The target was the ferrous iron transporter FeoA-like domain-containing protein from Amedibacterium intestinale, possibly a single domain of it.

Target sequence: MKNLYEIPFYQCVYVKEIHHHTAMKRRLMDLGFTIGSEIMPLMESISGNMRAFKVKGCVIALRKQDAMCIMVEEKRDGSV

Starting nanobody, numbered sequentially rather than by an antibody scheme: QVQLVESGGGLVQAGGSLRLSCAASGFTYDIDAMHWYRQAPGKEREWVAAINLIDGTTHYADSVKGRFTISRDNAKNTVYLQMNSLKPEDTAVYYCNVLVWGPDWGAKQYWGQGTQVTVSA

Predicted complex (target, then binder):
């Protein structure tokens, strides 16, 4: 199981687990990082400290350490 | 005043080609990436192609890889989508999408109005 920071740009993945404190986990879920949500990494910031992700039609920027806490799978869970 | 203007859509027979253009203007920050999306009737909008305007790298959805090419005009904030070997399933409204990093707000996306592409059998 890979974390979101490991995923190549423009490769779609699906949220499986969020390994974060309760408050940050809630914030990530409010932004659209819920179990089974499709995410597509888009690009890094120039500094390399942030990455932009497409999730639920929105673009959300996360720090590296926050993206590393989101566990993903390459195929939609429960789909064939 | 931010503007994205798509053009080049139309009706073409299967196996044919079209070239779409997207001209971006009015941005106060450098554009970091430009994308093409498409939406067929009754379906969700899907990503098609991307070009990173910082390093020039390109990416394509599997359904169009080898048939579509995204490119840019180095002198302008304009990107193109060359669509070859068109199939009826490529019929959709094609949207230009721009990604911009900002100093305090992270990343934002902007959408054009769309251009219709219709591929007849």
């Amino acid at each position: 199981m890979k974390n979101l920071y490991e995923i190549p740009f423009y490769q779609c993945v699906y949220v499986k687990e969020i390994h974060h404190h309760t408050a940050m986990k809630r914030r990530l879920m409010d932004l659209g990082f819920t179990i089974g949500s499709e995410i597509m990494p888009l690009m890094e910031s120039i500094s390399g400290n942030m990455r932009a992700f497409k999730v639920k039609g929105c673009v959300i920027a996360l720090r590296k350490q926050d993206a590393m806490c989101i566990m993903v799978e390459e195929k939609r869970d429960g789909s064939v | 005043q931010v503007q994205l203007v798509e053009s080049g859509g139309g009706l073409v027979q299967a196996g044919g080609s079209l070239r779409l253009s997207c001209a971006a203007s009015g941005f106060t920050y450098d554009i970091d990436a430009m994308h093409w999306y498409r939406q067929a009737p009754g379906k969700e909008r899907e990503w098609v192609a991307a070009i990173n305007l910082i390093d020039g790298t390109t990416h394509y959805a599997d359904s169009v890889k080898g048939r579509f090419t995204i490119s840019r005009d180095n002198a302008k904030n304009t990107v193109y989508l060359q669509m070859n070997s068109l199939k009826p399933e490529d019929t959709a409204v094609y949207y230009c999408n721009v990604l911009v990093w900002g100093p305090d707000w992270g990343a934002k996306q902007y959408w054009g109005q769309g251009t219709q592409v219709t591929v007849s059998a």

All structures were computed, and every statement about binding is a prediction from a modeled interface rather than a measurement.

## Candidate 1

The substitutions D32L, H35L and G106V were assessed together, and the binder was predicted to underperform the starting design by a wide margin. Originally, binder H35 both hydrogen-bonded to and lay against target Y10, while binder D32 rested on target M43 and G106 grazed target A61. Leucine could not supply histidine's hydrogen bond, a plausible cost, but no reliable bound structure emerged to confirm it.

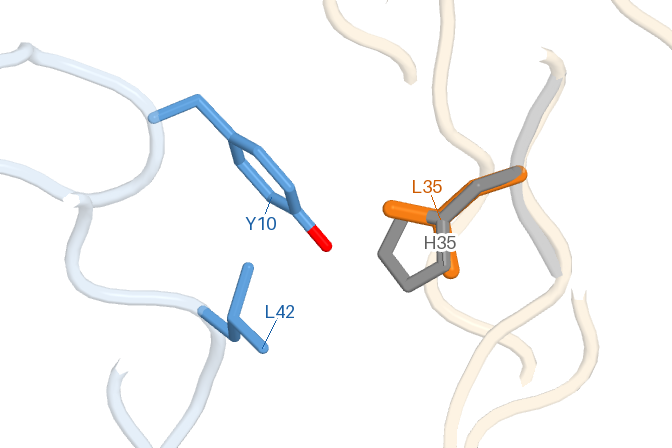
H35L overlaid on the earlier pose near target Y10 and L42, with the old side chain gray, the new one orange and target residues blue. In every panel, a dashed line is a polar contact in that particular model; the discussion ignores those that don't recur across predictions.

## Candidate 2

Swapping in A33L, L99W and Q109L gave a much weaker predicted binder. In the current lead, still the starting design, CDR3 residue L99 met a hydrophobic patch formed by target L42, M43 and V59. Binder Q109 hydrogen-bonded to target K54 and the backbone of G57. The substitutions removed that polar group and added bulk at positions 33 and 99, possibly crowding the interface, though the candidate's placement was uncertain.

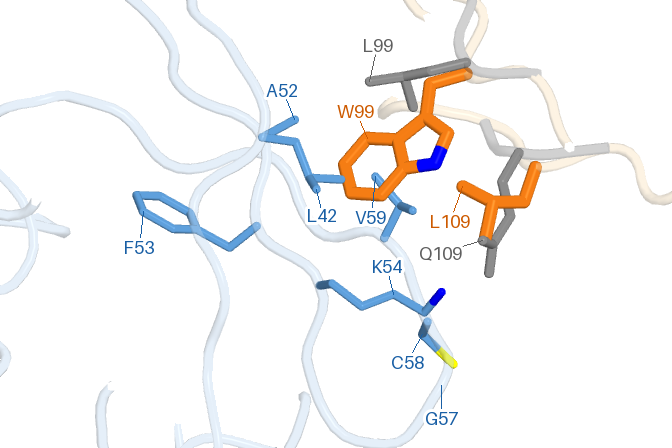
L99W and Q109L overlaid on the earlier pose near target L42, K54, G57 and V59.

## Candidate 3

For the candidate carrying L99I, W101M and G106S, predicted affinity was lower than the current lead's. Binder W101 had spread its broad ring across target M43, E44, S45, M50, R51, A52 and A61; methionine reached only M43 and A52. Binder I99 lost target L42, and S106 made no lasting contact. A new contact between binder A107 and target V59 apparently could not offset the smaller footprint.

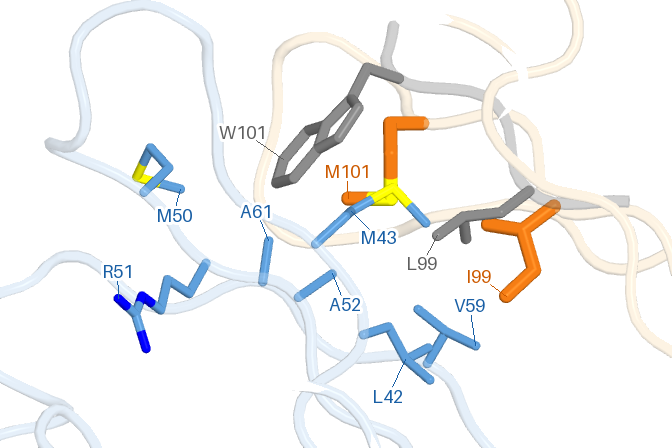
W101M and L99I with target L42, M43, M50, A52 and V59.

## Candidate 4

When H35F, N52P and Q109Y were tested, the candidate came out far behind the current lead in the prediction. Phenylalanine kept a ring at binder position 35 but could not hydrogen-bond to target Y10. Proline constrained the CDR2 backbone, and tyrosine altered the group facing target K54. Without a dependable model of the complex, these possible costs could not be separated.

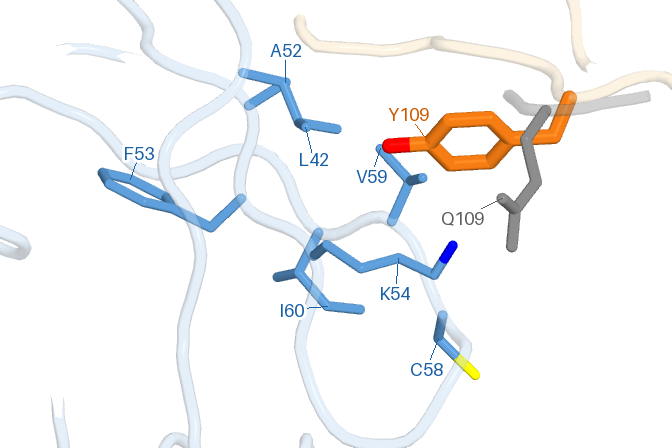
Q109Y overlaid on the earlier pose near target L42, K54 and V59.

## Candidate 5

The I31P candidate was predicted to bind better and became the current lead. Neither isoleucine nor proline at this CDR1 position held a steady contact with the target, so contacts did not explain the gain. Proline restricts backbone motion and may have steadied the loop next to binder D32.

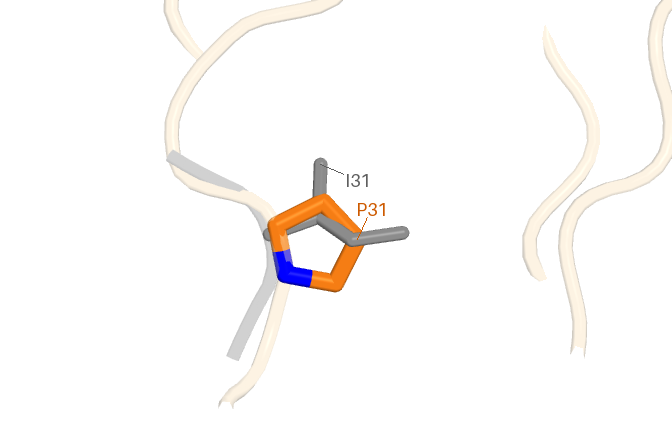
I31P, with no target residue close enough to be drawn.

## Candidate 6

With N52Y, G106S and A107V added, the binder was predicted to fall far short of the current lead. Locally, contacts grew: binder Y52 lay against target M43 and hydrogen-bonded to the E44 backbone, while binder V107 engaged target M43 and V59. However, binder Y37 lost its hydrogen bond to target K54, Q109 lost its bond to target G57, and L99 left target V59. The new contacts seemed to come at the expense of established ones.

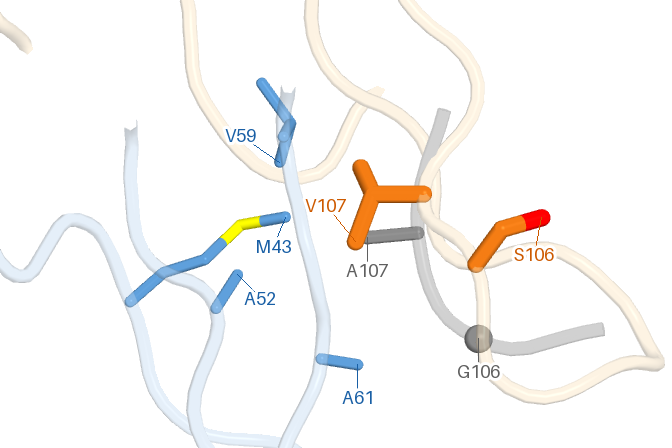
A107V and G106S with target M43, A52, V59 and A61.

## Candidate 7

Introducing A33V, L99G and Q109D left the binder much weaker in the prediction, with no trustworthy bound arrangement. Glycine removed the binder side chain that had covered target L42, M43 and V59. Aspartate at 109 could in principle attract target K54, but any such effect was hidden by the accompanying substitutions.

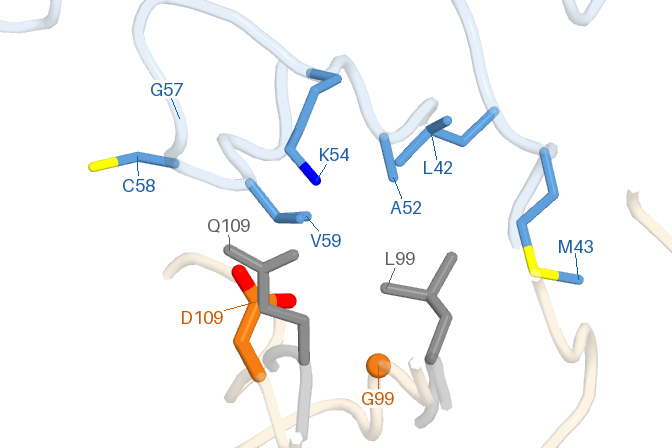
Q109D and L99G overlaid on the earlier pose near target L42, M43, K54 and V59.

## Candidate 8

With L99R alone, predicted affinity was far below the current lead's. The complex could not be modeled with confidence, but this time a single position was responsible. Arginine brought a long, charged side chain to the hydrophobic patch of target L42, M43 and V59, close to the like-charged target K54. The site probably needed a nonpolar residue of about leucine's size and shape.

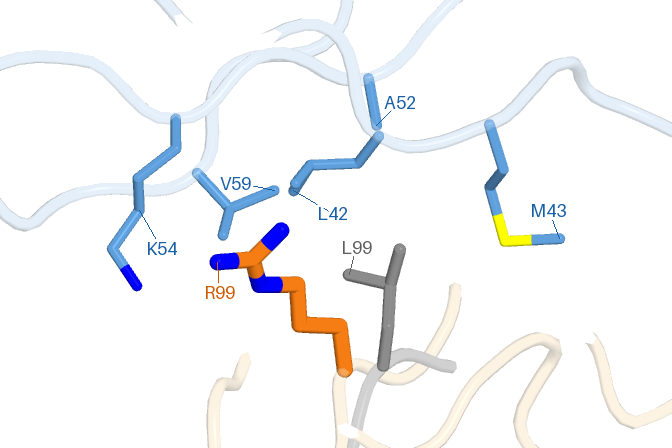
L99R overlaid on the earlier pose near target L42, M43, K54 and V59.

## Candidate 9

Tested together, H35Q, N52G and L99V were predicted to finish well behind the current lead. Glutamine could still form hydrogen bonds but offered target Y10 no ring. Valine was hydrophobic but had less reach than leucine toward target L42, M43 and V59. Both may have mattered, as may a more flexible CDR2, but the binding geometry remained unresolved.

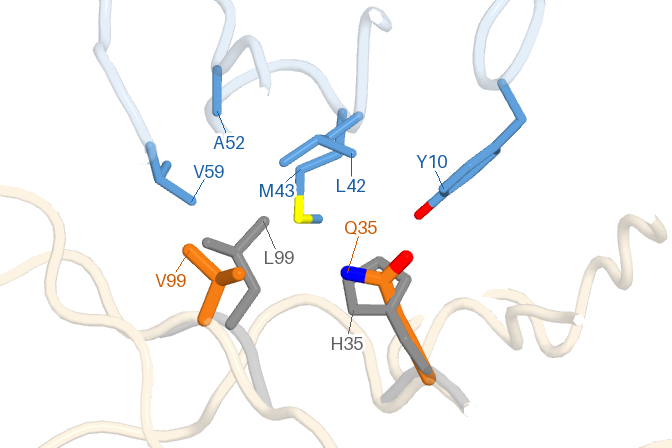
L99V and H35Q overlaid on the earlier pose near target Y10, L42, M43 and V59.

## Candidate 10

The D32W, H35V and N52I candidate was dropped, with far poorer predicted binding and no convincing pose. All three substitutions replaced polar binder residues with hydrophobic ones near target M43 and Y10, and valine again removed the hydrogen-bonding ring at 35. Added hydrophobicity was apparently no substitute for a close fit.

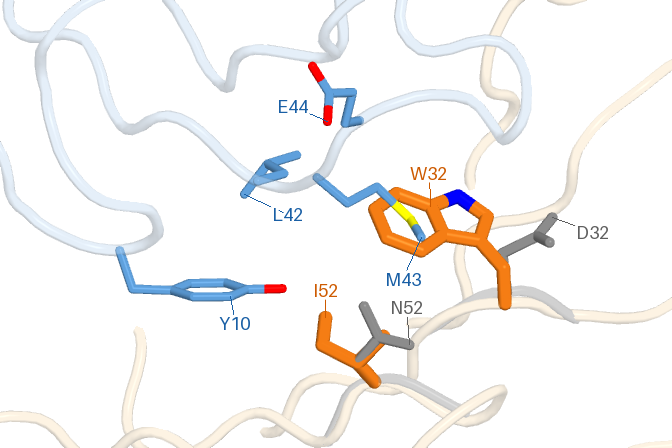
D32W and N52I overlaid on the earlier pose near target Y10, L42, M43 and E44.

## Candidate 11

Assessed by itself, N52Y was predicted to underperform the current lead. Binder N52 had only brushed target M43, whereas tyrosine lay against target Y10 and hydrogen-bonded to the backbone of target L42. Meanwhile, the bond from binder Y37 to target K54 disappeared. The ring had found different partners than in candidate 6, suggesting that it had no single comfortable seat.

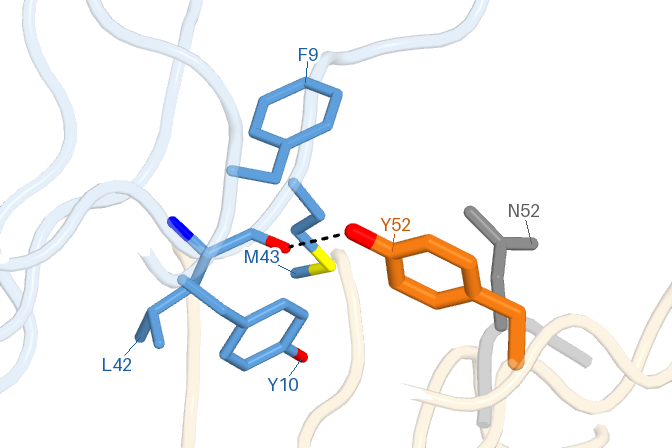
N52Y with target F9, Y10, L42 and M43.

## Candidate 12

Swapping in D32E produced a much weaker predicted binder. The charge was unchanged and the side chain only one carbon longer, yet firm contact with target M43 gave way to glancing contact with M43 and I46. Binder Y37 also lost its bond to target K54. Side-chain length seemed important here, although these changes only partly explained so large a drop.

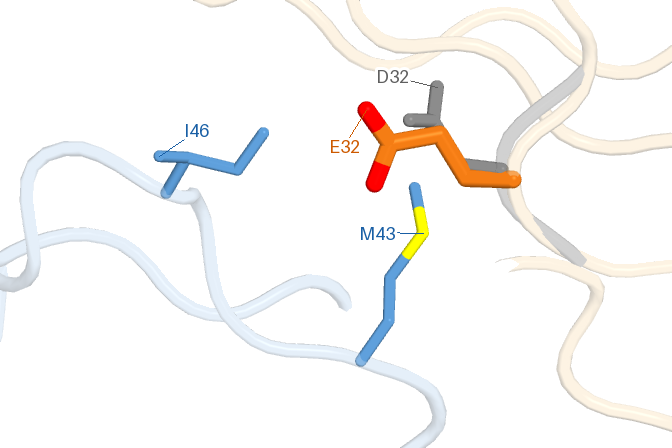
D32E with target M43 and I46.

## Candidate 13

For I54L, in the binder's CDR2, predicted affinity was lower than the current lead's. Isoleucine had skimmed target M43, while leucine kept no consistent contact. Binder W105 gained a contact with target M50, and binder Y37 lost its bond to target K54. These distant changes suggested a subtle resettling of the interface.

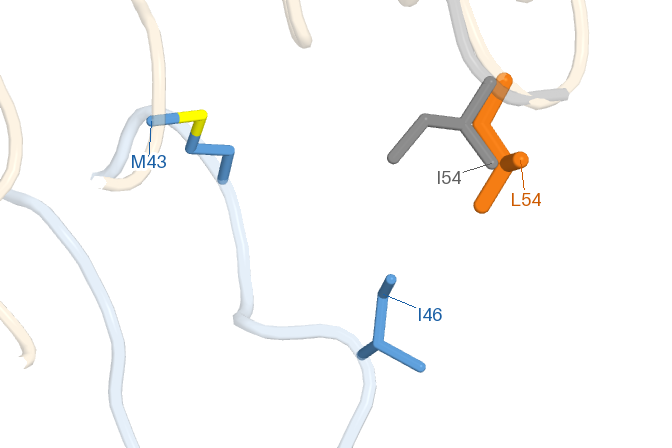
I54L with target M43 and I46.

## Candidate 14

When H35F, L99E and A107V were tested, the prediction placed the candidate far behind the current lead and gave no secure pose. Like arginine before it, glutamate at binder position 99 presented a charge to the target's hydrophobic patch, so neither sign appeared suitable. The concurrent loss of histidine's hydrogen-bonding group opposite target Y10 prevented a firm attribution.

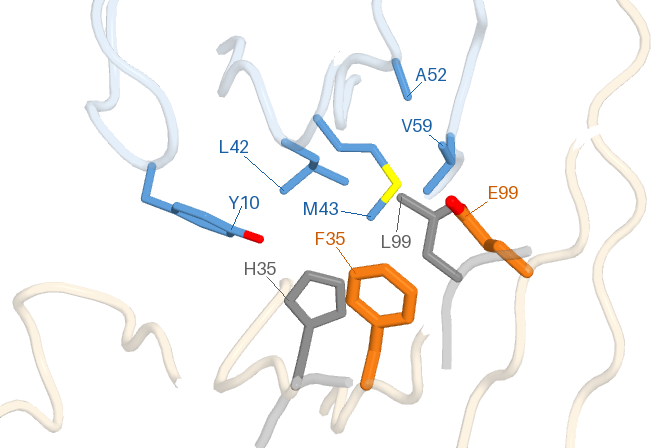
L99E and H35F overlaid on the earlier pose near target Y10, L42, M43 and V59.

## Candidate 15

The W101Y, G106I and Q109F candidate was predicted to bind worse and was set aside. Binder Y101 hydrogen-bonded to the backbone of target M43, S45 and A52 but, unlike tryptophan, missed M50, R51 and A61. Binder F109 traded glutamine's hydrogen bonds for packing against target L42, K54, C58 and V59, and I106 made no lasting contact. Binder W105 and A107 gained contacts, while Y37 lost target K54. The gains apparently did not repay the lost ring area and polar pairings.

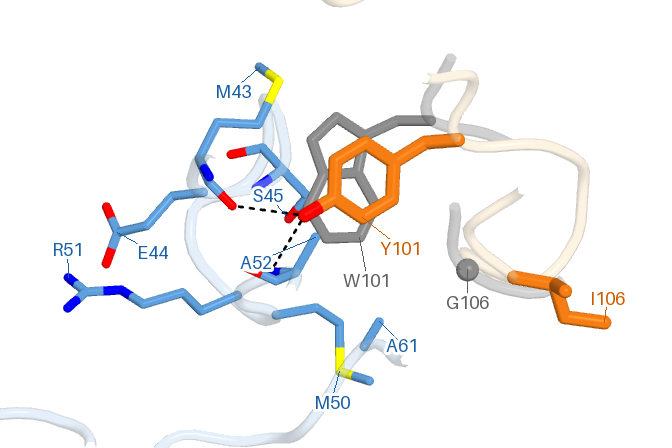
W101Y and G106I with target M43, E44, S45, M50, R51 and A52.

## Candidate 16

With I54R, W105G and A107V, the binder was predicted to outperform the current lead, and it took over that role. Binder R54 reached target I46, probably using the nonpolar stem of its side chain. Binder V107 settled against target M43 and V59, where alanine had made only faint contact with the surface. G105 lightly approached target M50 and A61, replacing a tryptophan with no steady partner.

No substitution could be credited alone, and A107V had also appeared in poorer candidates. The bond from binder Y37 to target K54 was lost here too, so its loss did not by itself decide an outcome.

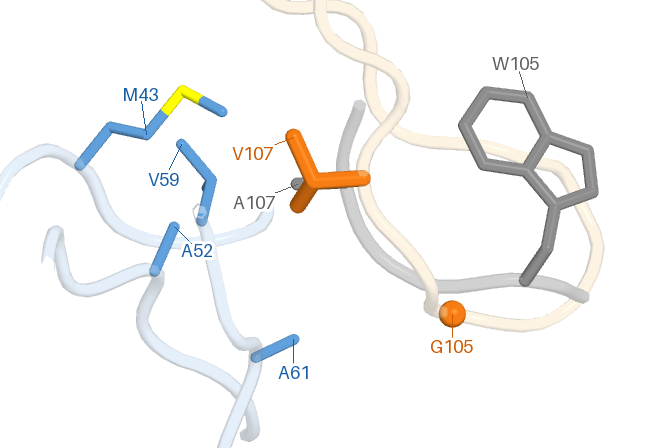
A107V and W105G with target M43, A52, V59 and A61.

## Candidate 17

Swapping in L53M, K108E and Q109E gave a stronger predicted binder, which became the current lead. In the preceding lead, binder Q109 had only grazed target G57 and V59. Glutamate formed a salt bridge with target K54 and rested against V59, giving the lysine a partner again. This was the likeliest source of the gain, since binder positions 53 and 108 made no steady contact before or after, though indirect effects remained possible.

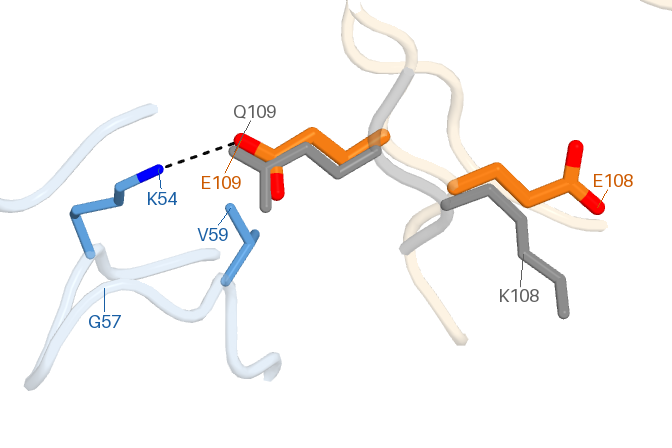
Q109E and K108E with target K54, G57 and V59.

## Candidate 18

For H59F, V107E and E109F, predicted affinity was far lower than the current lead's. Binder F59 kept target Y10 and added F9, while binder E107 gave up target M43 for contact and a backbone hydrogen bond with A61. Binder F109 lay against target L42 and V59 but could not form the salt bridge to K54. The pose shifted, and binder W101 lost target M43. Losing both the charge pair and the grip on M43 probably outweighed the new contacts.

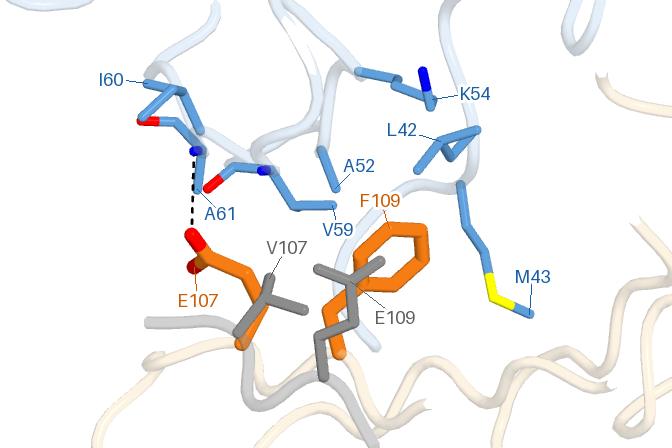
V107E and E109F with target L42, M43, K54, V59 and A61.

## What the predictions favored

Candidate 17 was the best design overall, carrying I31P, L53M, I54R, W105G, A107V, K108E and Q109E. Its interface was modeled with confidence, and its predicted binding was far better than the starting design's.

Final sequence: QVQLVESGGGLVQAGGSLRLSCAASGFTYDPDAMHWYRQAPGKEREWVAAINMRDGTTHYADSVKGRFTISRDNAKNTVYLQMNSLKPEDTAVYYCNVLVWGPDGGVEEYWGQGTQVTVSA

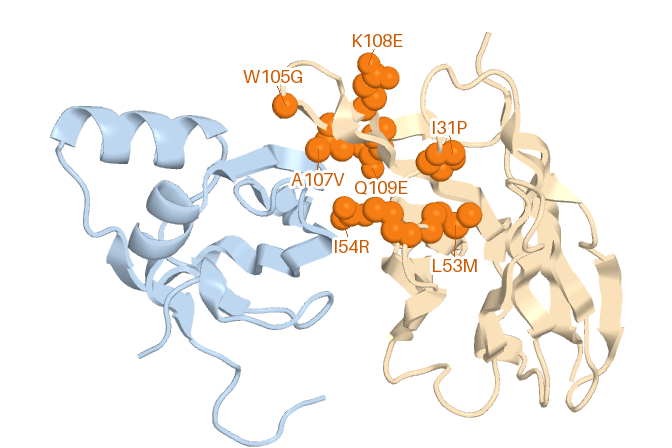
The final complex, with the target pale blue, the binder pale orange and side chains that differ from the start as orange spheres.

The predictions favored close, largely nonpolar coverage of the target's strand surface around L42, M43 and V59. On the binder, this meant leucine at 99, a small hydrophobic residue such as valine at 107, and tryptophan at 101, spanning target M43 to S45, M50 to A52, and A61. The short D32 also rested on target M43, with proline favored beside it at 31, and binder R54 extended the interface to target I46.

Polar partners were favored on either side of this patch. Target Y10 was served by the hydrogen-bonding ring of binder H35, supported by W47, A50 and H59. Target K54 was best matched by glutamate at binder position 109.

The clearest things to avoid, each isolated in the predictions, were arginine at binder position 99, glutamate at 32, tyrosine at 52 and leucine at 54. Replacing H35, shrinking W101 or placing a hydrophobic residue at 109 also looked unfavorable, though these were tested only in combination. Extra contacts were often not enough when they came with the loss of established ones.